Researcher: The target is cold shock-like protein CspA: MTTGVVKWFNLQKGYGFIQRSDKPNNDVFVHISALQEAGIHILNEGDKVSFDLSESKGKISATNLKLLNN

The starting minibinder is: MTAEEALDLVEEYYEEGDIEKMLDVMREFIDEYADDPDALEFLETLRYFERKVKENPSEENYKNYGNNFLNVAEIAFELLESR

Computed backbone of the complex, before any changes:
């Protein structure tokens, strides 16, 4: 489980990036399918999330998304 | 070239460690859609990843931005070809 802050998400293109809290210079790709599986309609810049890193076909993306309320 | 051919080439160059050639393939593919604002945005994003790799040509940095490159390239193939 990794946490991060959403940099941006583009609904029309269906992807975005999350800045990792443990590696701030590393952005993690997130696809709209991951939002759909989590029941999340949109990610806004600055949203805090937890997620897992998943590798598929040599590509790494965020999965198991959860919005963090503090 | 087709999106499948472009993807195969990009993945091959990624495994070879050659982000410049990865961008060359994407530029050739995207040039067919030059008037599409999304195409220009994809290309700017991919050029950014190339610049970041060149600024710090370490294995860790290459894997980070190369992975991001591959993900964005796949989105570009799917969206631009569908139009």
């Amino acid at each position: 489980m990794t946490t991060g802050v959403v940099k941006w998400f583009n609904l029309q293109k269906g992807y975005g990036f999350i800045q990792r809290s443990d590696k701030p210079n590393n952005d993690v790709f997130v696809h709209i399918s991951a939002l759909q599986e989590a029941g999340i309609h949109i990610l806004n810049e600055g949203d805090k999330v937890s997620f897992d890193l998943s590798e598929s076909k040599g590509k790494i993306s965020a999965t198991n998304l959860k919005l963090l309320n503090n | 070239m087709t999106a499948e051919e472009a993807l195969d080439l990009v993945e091959e160059y990624y495994e070879e460690g050659d982000i410049e050639k990865m961008l060359d393939v994407m530029r050739e593919f995207i040039d067919e859609y030059a008037d599409d604002p999304d195409a220009l945005e994809f290309l700017e994003t991919l050029r950014y990843f190339e610049r970041k790799v060149k600024e710090n040509p370490s294995e860790e940095n290459y894997k980070n931005y190369g992975n991001n490159f591959l993900n964005v390239a796949e989105i570009a193939f799917e969206l631009l070809e569908s139009r």

Modeller: All structures and binding outcomes here are computed, not measured, and may be mistaken.

Researcher: The first candidate changes the binder's E to D at position 41 and L to G at position 70. What happens?

Modeller: E41, in helix 3, forms a salt bridge with target K13, and L70, in helix 4, rests against target K59. The pair is predicted to impair binding. The shorter D41 still touches K13 but loses the bridge, as does binder D38, while G70 hardly reaches K59. Glycine may also loosen the helix, so either mutation could be responsible.

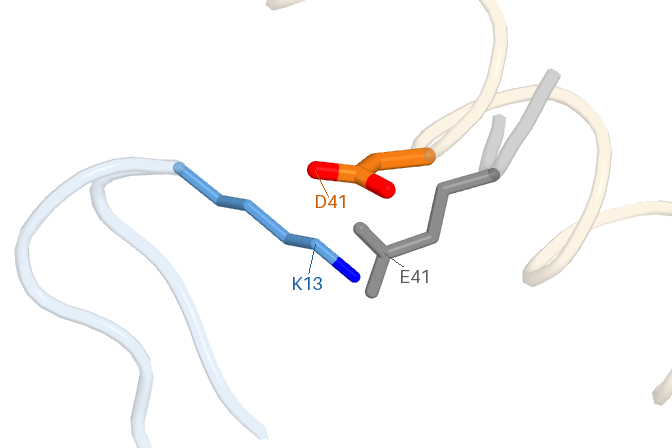
E to D at position 41, with the old side chain gray, the new one orange and target K13 blue. In every panel, a dashed line is a polar contact in that particular model; only those that persist from model to model count as bonds in the text.

Researcher: What about N to L at position 71?

Modeller: N71, in helix 4, touches target F29 and K59 and hydrogen bonds to the backbone of target I60. Predicted binding is about the same, so the starting design stays. Leucine keeps the first two contacts but gives up the hydrogen bond, perhaps an even trade for a more nonpolar surface.

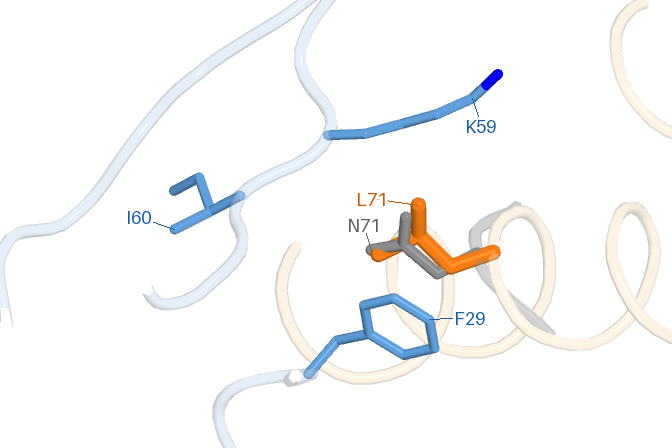
N to L at position 71, with target F29, K59 and I60.

Researcher: And Y to L at position 65, L to I at position 70 and L to K at position 79?

Modeller: Along helix 4, Y65 grazes target N25, L70 meets target K59 and L79 meets target K13. This candidate is predicted to bind about as well as the start and is not kept. L65 has no lasting contact, I70 stays against K59, and K79 keeps K13 while hydrogen bonding to the backbone of target Q12. Small gains and losses may cancel.

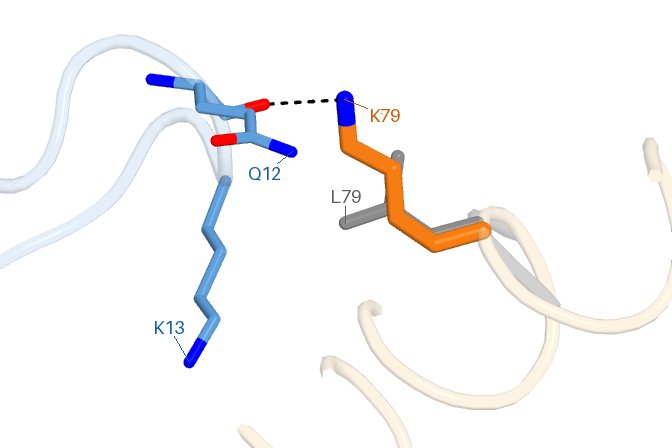
L to K at position 79, with target Q12 and K13.

Researcher: Suppose N to T at position 61 accompanies N to L at position 71.

Modeller: N61, in helix 4, has no stable target contact, while N71 meets target F29, K59 and I60. Together the mutations are predicted to improve binding, giving a new best design so far. L71 behaves as before, and binder N64 and Y65 gain contacts with target D27. Since L71 alone makes little difference, T61 seems to matter, alone or in combination. It does not engage the target itself, so its role is unclear.

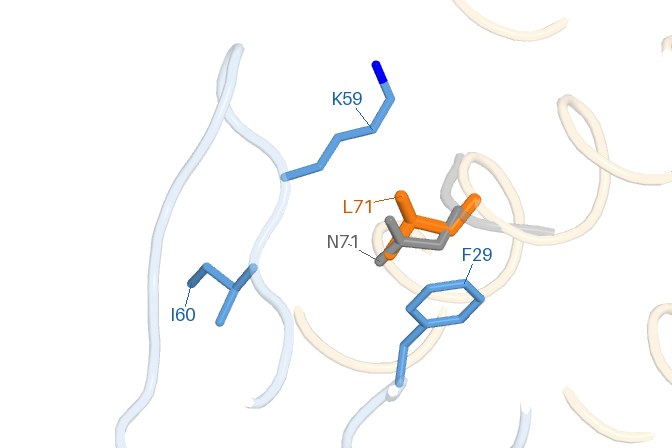
N to L at position 71, beside target F29, K59 and I60.

Researcher: On that design, what follows from F to M at position 49, N to Q at position 67 and N to M at position 68?

Modeller: F49 in helix 3 and N68 in helix 4 both touch target F17, and N68 bonds to the backbone of target D27. N67 meets target K59 and I60. The candidate is predicted to bind better, and all three mutations carry forward. M49 and Q67 keep their predecessors' contacts. M68 loses the hydrogen bond but spreads across target F17, D27, V28 and F29, and binder T45 and Y48 now reach F17 too. Flexible, nonpolar methionine plausibly suits this aromatic surface, though no single mutation can take the credit.

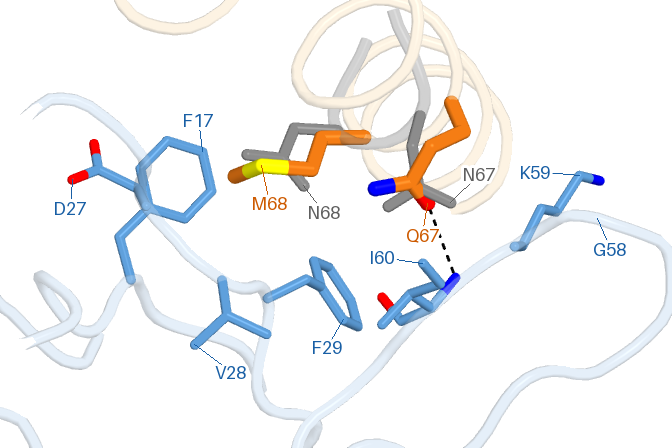
N to M at position 68 and N to Q at position 67, with target F17, D27, V28, F29, K59 and I60.

Researcher: How does S to T at position 58 fare?

Modeller: S58 sits in a binder loop with no regular target partner. The mutation is predicted to impair binding greatly. T58 has no partner either, but binder D38 loses target K13 and binder Y48 loses target F17. The branched side chain might disturb the loop, though the local contacts do not explain so large an effect.

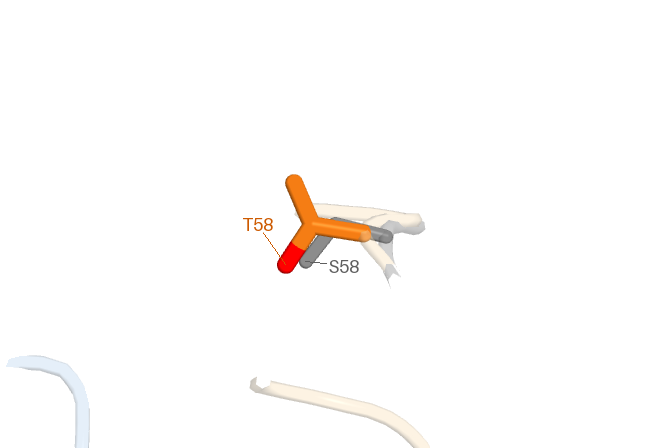
S to T at position 58, with no target residue near enough to draw.

Researcher: And V to D at position 72?

Modeller: V72, in helix 4, nestles against target Y15, F17 and F29. With aspartate, the design is predicted to bind far worse. D72 hydrogen bonds to Y15 but leaves both phenylalanines, and the salt bridges to target K13 disappear. Burying a charge among aromatic rings probably costs more than the new bond repays.

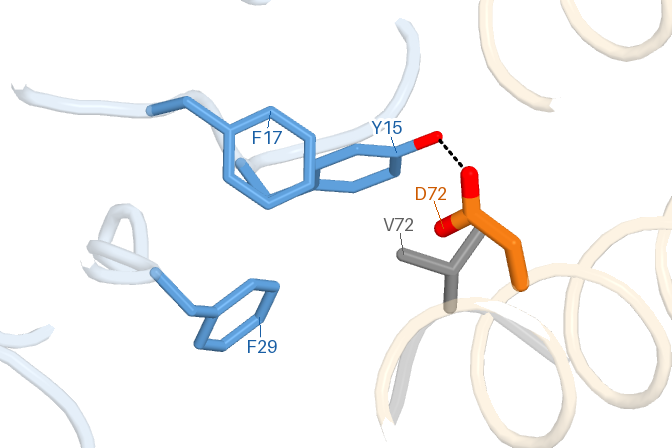
V to D at position 72, with target Y15, F17 and F29.

Researcher: What about E to R at position 11, D to A at position 38 and V to I at position 72?

Modeller: E11, in helix 1, only brushes target K59. D38, in helix 3, pairs with target K13, and V72 meets the three aromatic rings. Much worse binding is predicted. R11 and A38 make no sustained contact, and I72 keeps only target F17. The lost salt bridge or crowding by the larger isoleucine could each contribute.

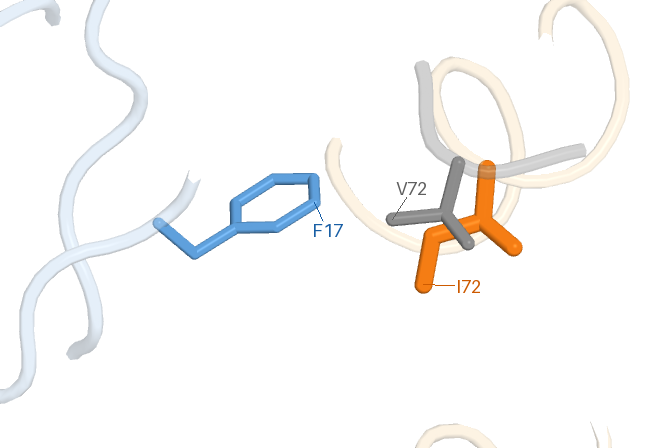
V to I at position 72 beside target F17, with the old binder laid onto the new pose.

Researcher: Take Q to E at position 67, L to W at position 71 and I to M at position 75.

Modeller: Q67 touches target K59 and bonds to the backbone of target I60. L71 lies against target F29 and K59, and I75, a helical turn along, against target Y15 and F29. These mutations are predicted to impair binding severely. W71 and M75 keep those partners, and W71 adds target S61, but E67 merely skims target G58. Losing the backbone bond may matter, as may tryptophan's bulk.

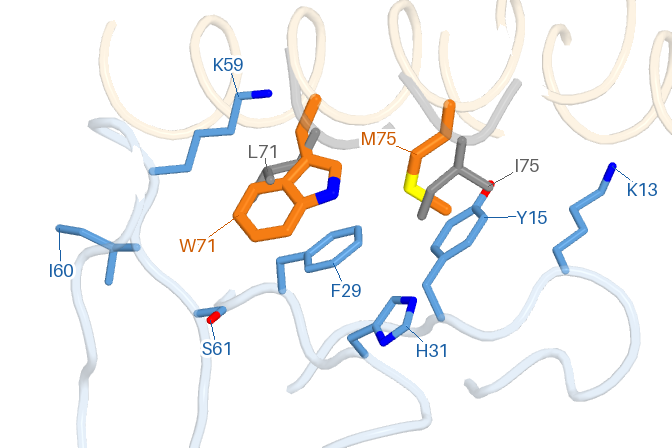
L to W at position 71 and I to M at position 75, with target Y15, F29, K59 and S61.

Researcher: What happens with Y to E at position 48, I to L at position 75 and L to E at position 79?

Modeller: Y48, in helix 3, hydrogen bonds to target K7 and D27 and touches target F17. I75 covers target Y15 and F29, and L79 meets target K13. This candidate is predicted to bind far worse. L75 retains both rings, but neither glutamate holds on to the target. That suggests a negative charge near a lysine is a poor substitute for these fitted contacts.

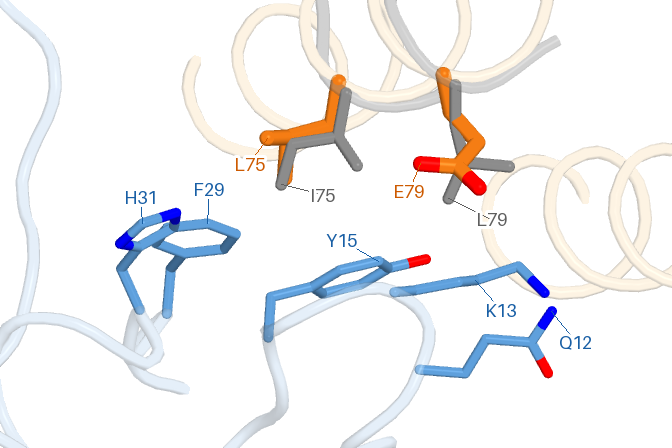
I to L at position 75 and L to E at position 79, with target Q12, K13, Y15 and F29.

Researcher: And F to Y at position 42, M to Q at position 49 and V to P at position 72?

Modeller: F42, in helix 3, touches target K13 and Y15, M49 touches target F17, and V72 sits among the target's rings. The combination is predicted to impair binding greatly. No reliable bound arrangement emerges, so the new contacts are unknown. Proline may break helix 4, and the other mutations add polarity to a largely nonpolar patch.

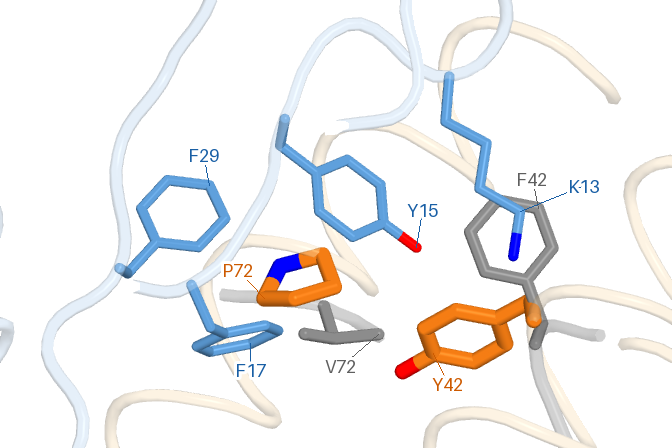
V to P at position 72 and F to Y at position 42, with target K13, Y15, F17 and F29.

Researcher: How about L to W at position 71 with I to R at position 75?

Modeller: Both old residues touch target F29, with L71 also on target K59 and I75 on target Y15. The design is predicted to bind worse. W71 adds target I60 and S61, while R75 bonds to the backbone of target K13 but leaves F29. Binder Q67 also loses K59. The new contacts may not make up for crowding or for a charge beside the rings.

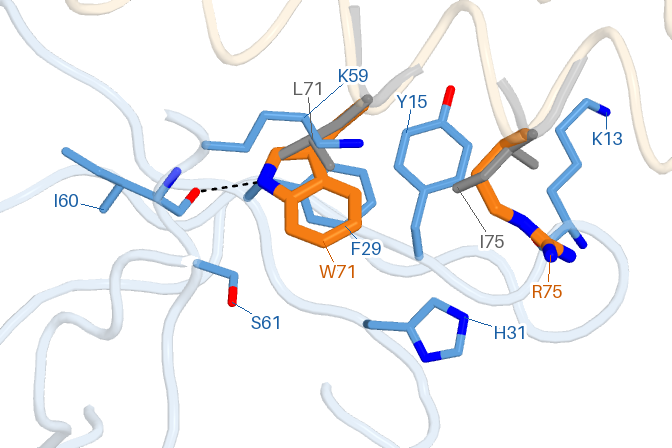
L to W at position 71 and I to R at position 75, with target K13, Y15, F29, K59, I60 and S61.

Researcher: What does N to D at position 56 do?

Modeller: N56 is a binder loop residue without a consistent target contact. Predicted binding is essentially unchanged, and the best design so far stands. D56 is no more engaged, so its charge probably stays in water.

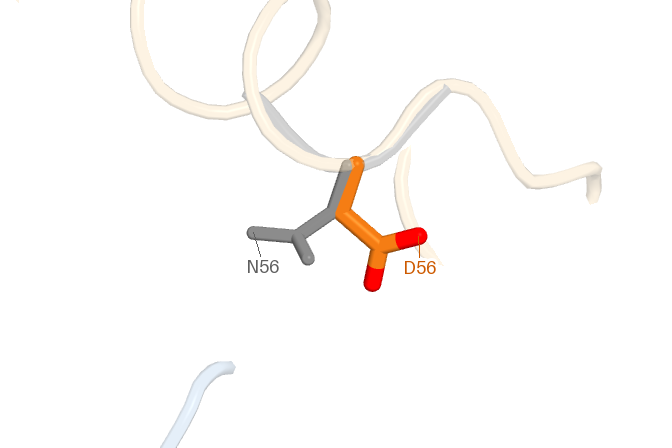
N to D at position 56, with no target residue near enough to draw.

Researcher: And M to P at position 49 with L to E at position 71?

Modeller: M49 rests on target F17, and L71 on target F29 and K59. This pair is predicted to make binding much worse. E71 keeps its neighbours and forms a salt bridge with K59, but P49 and binder T45 both lose F17. Proline may distort helix 3, although a charge beside F29 could also be costly.

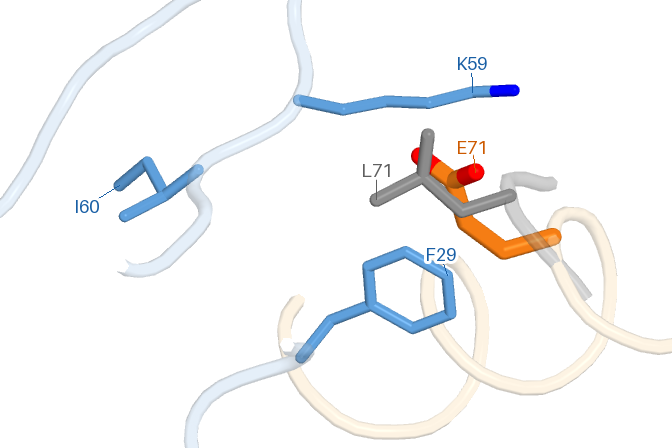
L to E at position 71, with target F29, K59 and I60.

Researcher: What about E to I at position 41?

Modeller: E41 forms a salt bridge with target K13. Replacing it is predicted to impair binding sharply. I41 touches the lysine but cannot pair with its charge, while binder M68 loses target V28 and binder V72 loses target F17. The bridge probably helps seat the binder. That fits the earlier aspartate candidate, which has the charge but apparently lacks the reach.

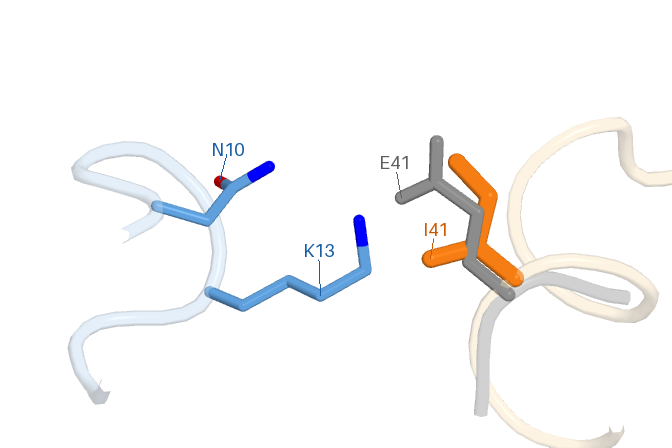
E to I at position 41, with target N10 and K13.

Researcher: And L to F at position 79?

Modeller: L79, near the end of helix 4, leans on target K13. Phenylalanine is predicted to improve binding, making this the best design so far. F79 keeps K13 and also reaches target Q12. Its broad ring probably covers more of their nonpolar portions than leucine does, without the charge that lysine or glutamate brings.

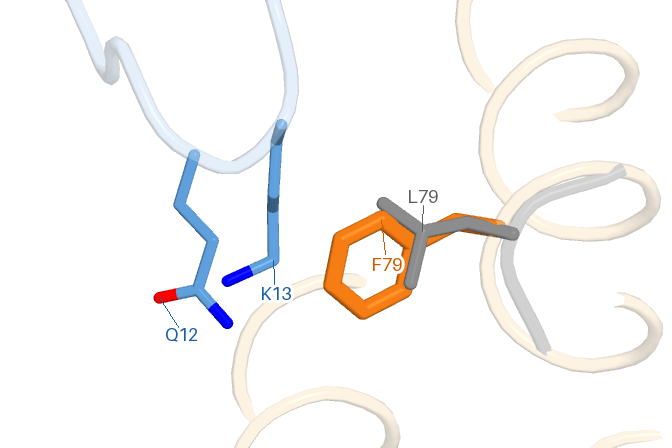
L to F at position 79, with target Q12 and K13.

Researcher: From there, what about L to G at position 70 and I to V at position 75?

Modeller: L70 lies along target K59, and I75 against target Y15 and F29. The candidate is predicted to bind worse. V75 keeps both rings, but G70 scarcely meets K59, which now pairs with binder E11, and binder V72 loses Y15. Both candidates containing G70 fare worse, hinting at lost contact or a looser helix, though neither isolates it.

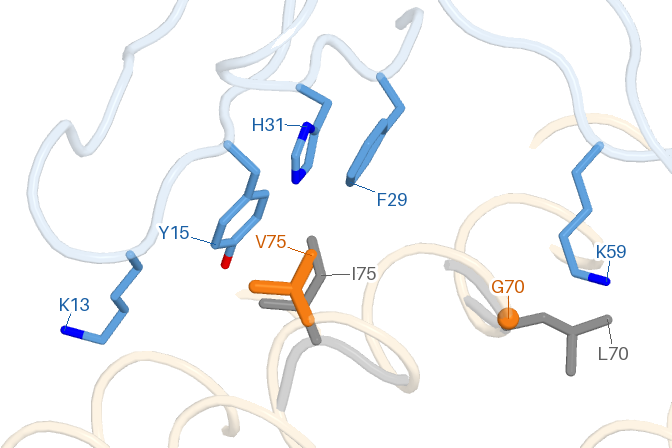
I to V at position 75 and L to G at position 70, with target Y15, F29 and K59.

Researcher: Which design is best overall?

Modeller: It carries M49, T61, Q67, M68, L71 and F79, and is predicted to bind far better than the start, with a confidently modelled interface. Its sequence is: MTAEEALDLVEEYYEEGDIEKMLDVMREFIDEYADDPDALEFLETLRYMERKVKENPSEETYKNYGQMFLLVAEIAFEFLESR

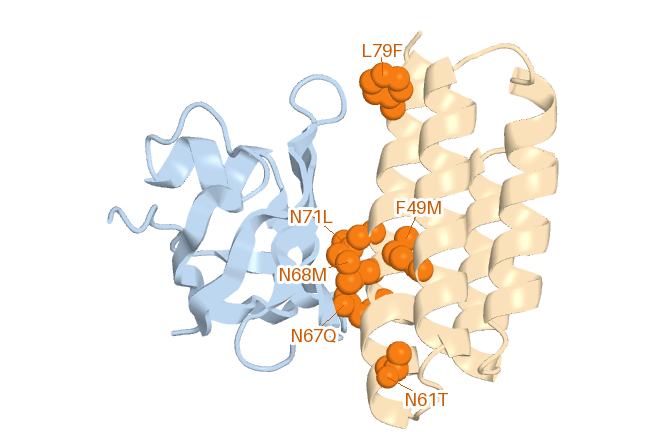
The final complex, with the target pale blue, the binder pale orange and side chains that differ from the start as orange spheres.

Researcher: What does this target want from a binder?

Modeller: The predictions favor moderately sized nonpolar side chains over target Y15, F17 and F29, supplied by binder M49, M68, L71, V72 and I75, with F42 alongside. Around target K13, they favor salt bridges from binder E41 and probably D38, plus an aromatic ring at position 79. At the rim, the best design has hydrogen bonds from binder Y48 to target K7 and D27 and from binder Q67 to the backbone of target I60, while binder L70 covers target K59.

They argue against aspartate at position 72, losing the salt bridge at 41 and threonine at loop position 58. With less certainty, because the mutations come in groups, they also disfavor proline or glycine in the contacting helices, tryptophan at 71 and charged side chains facing the target's aromatic rings.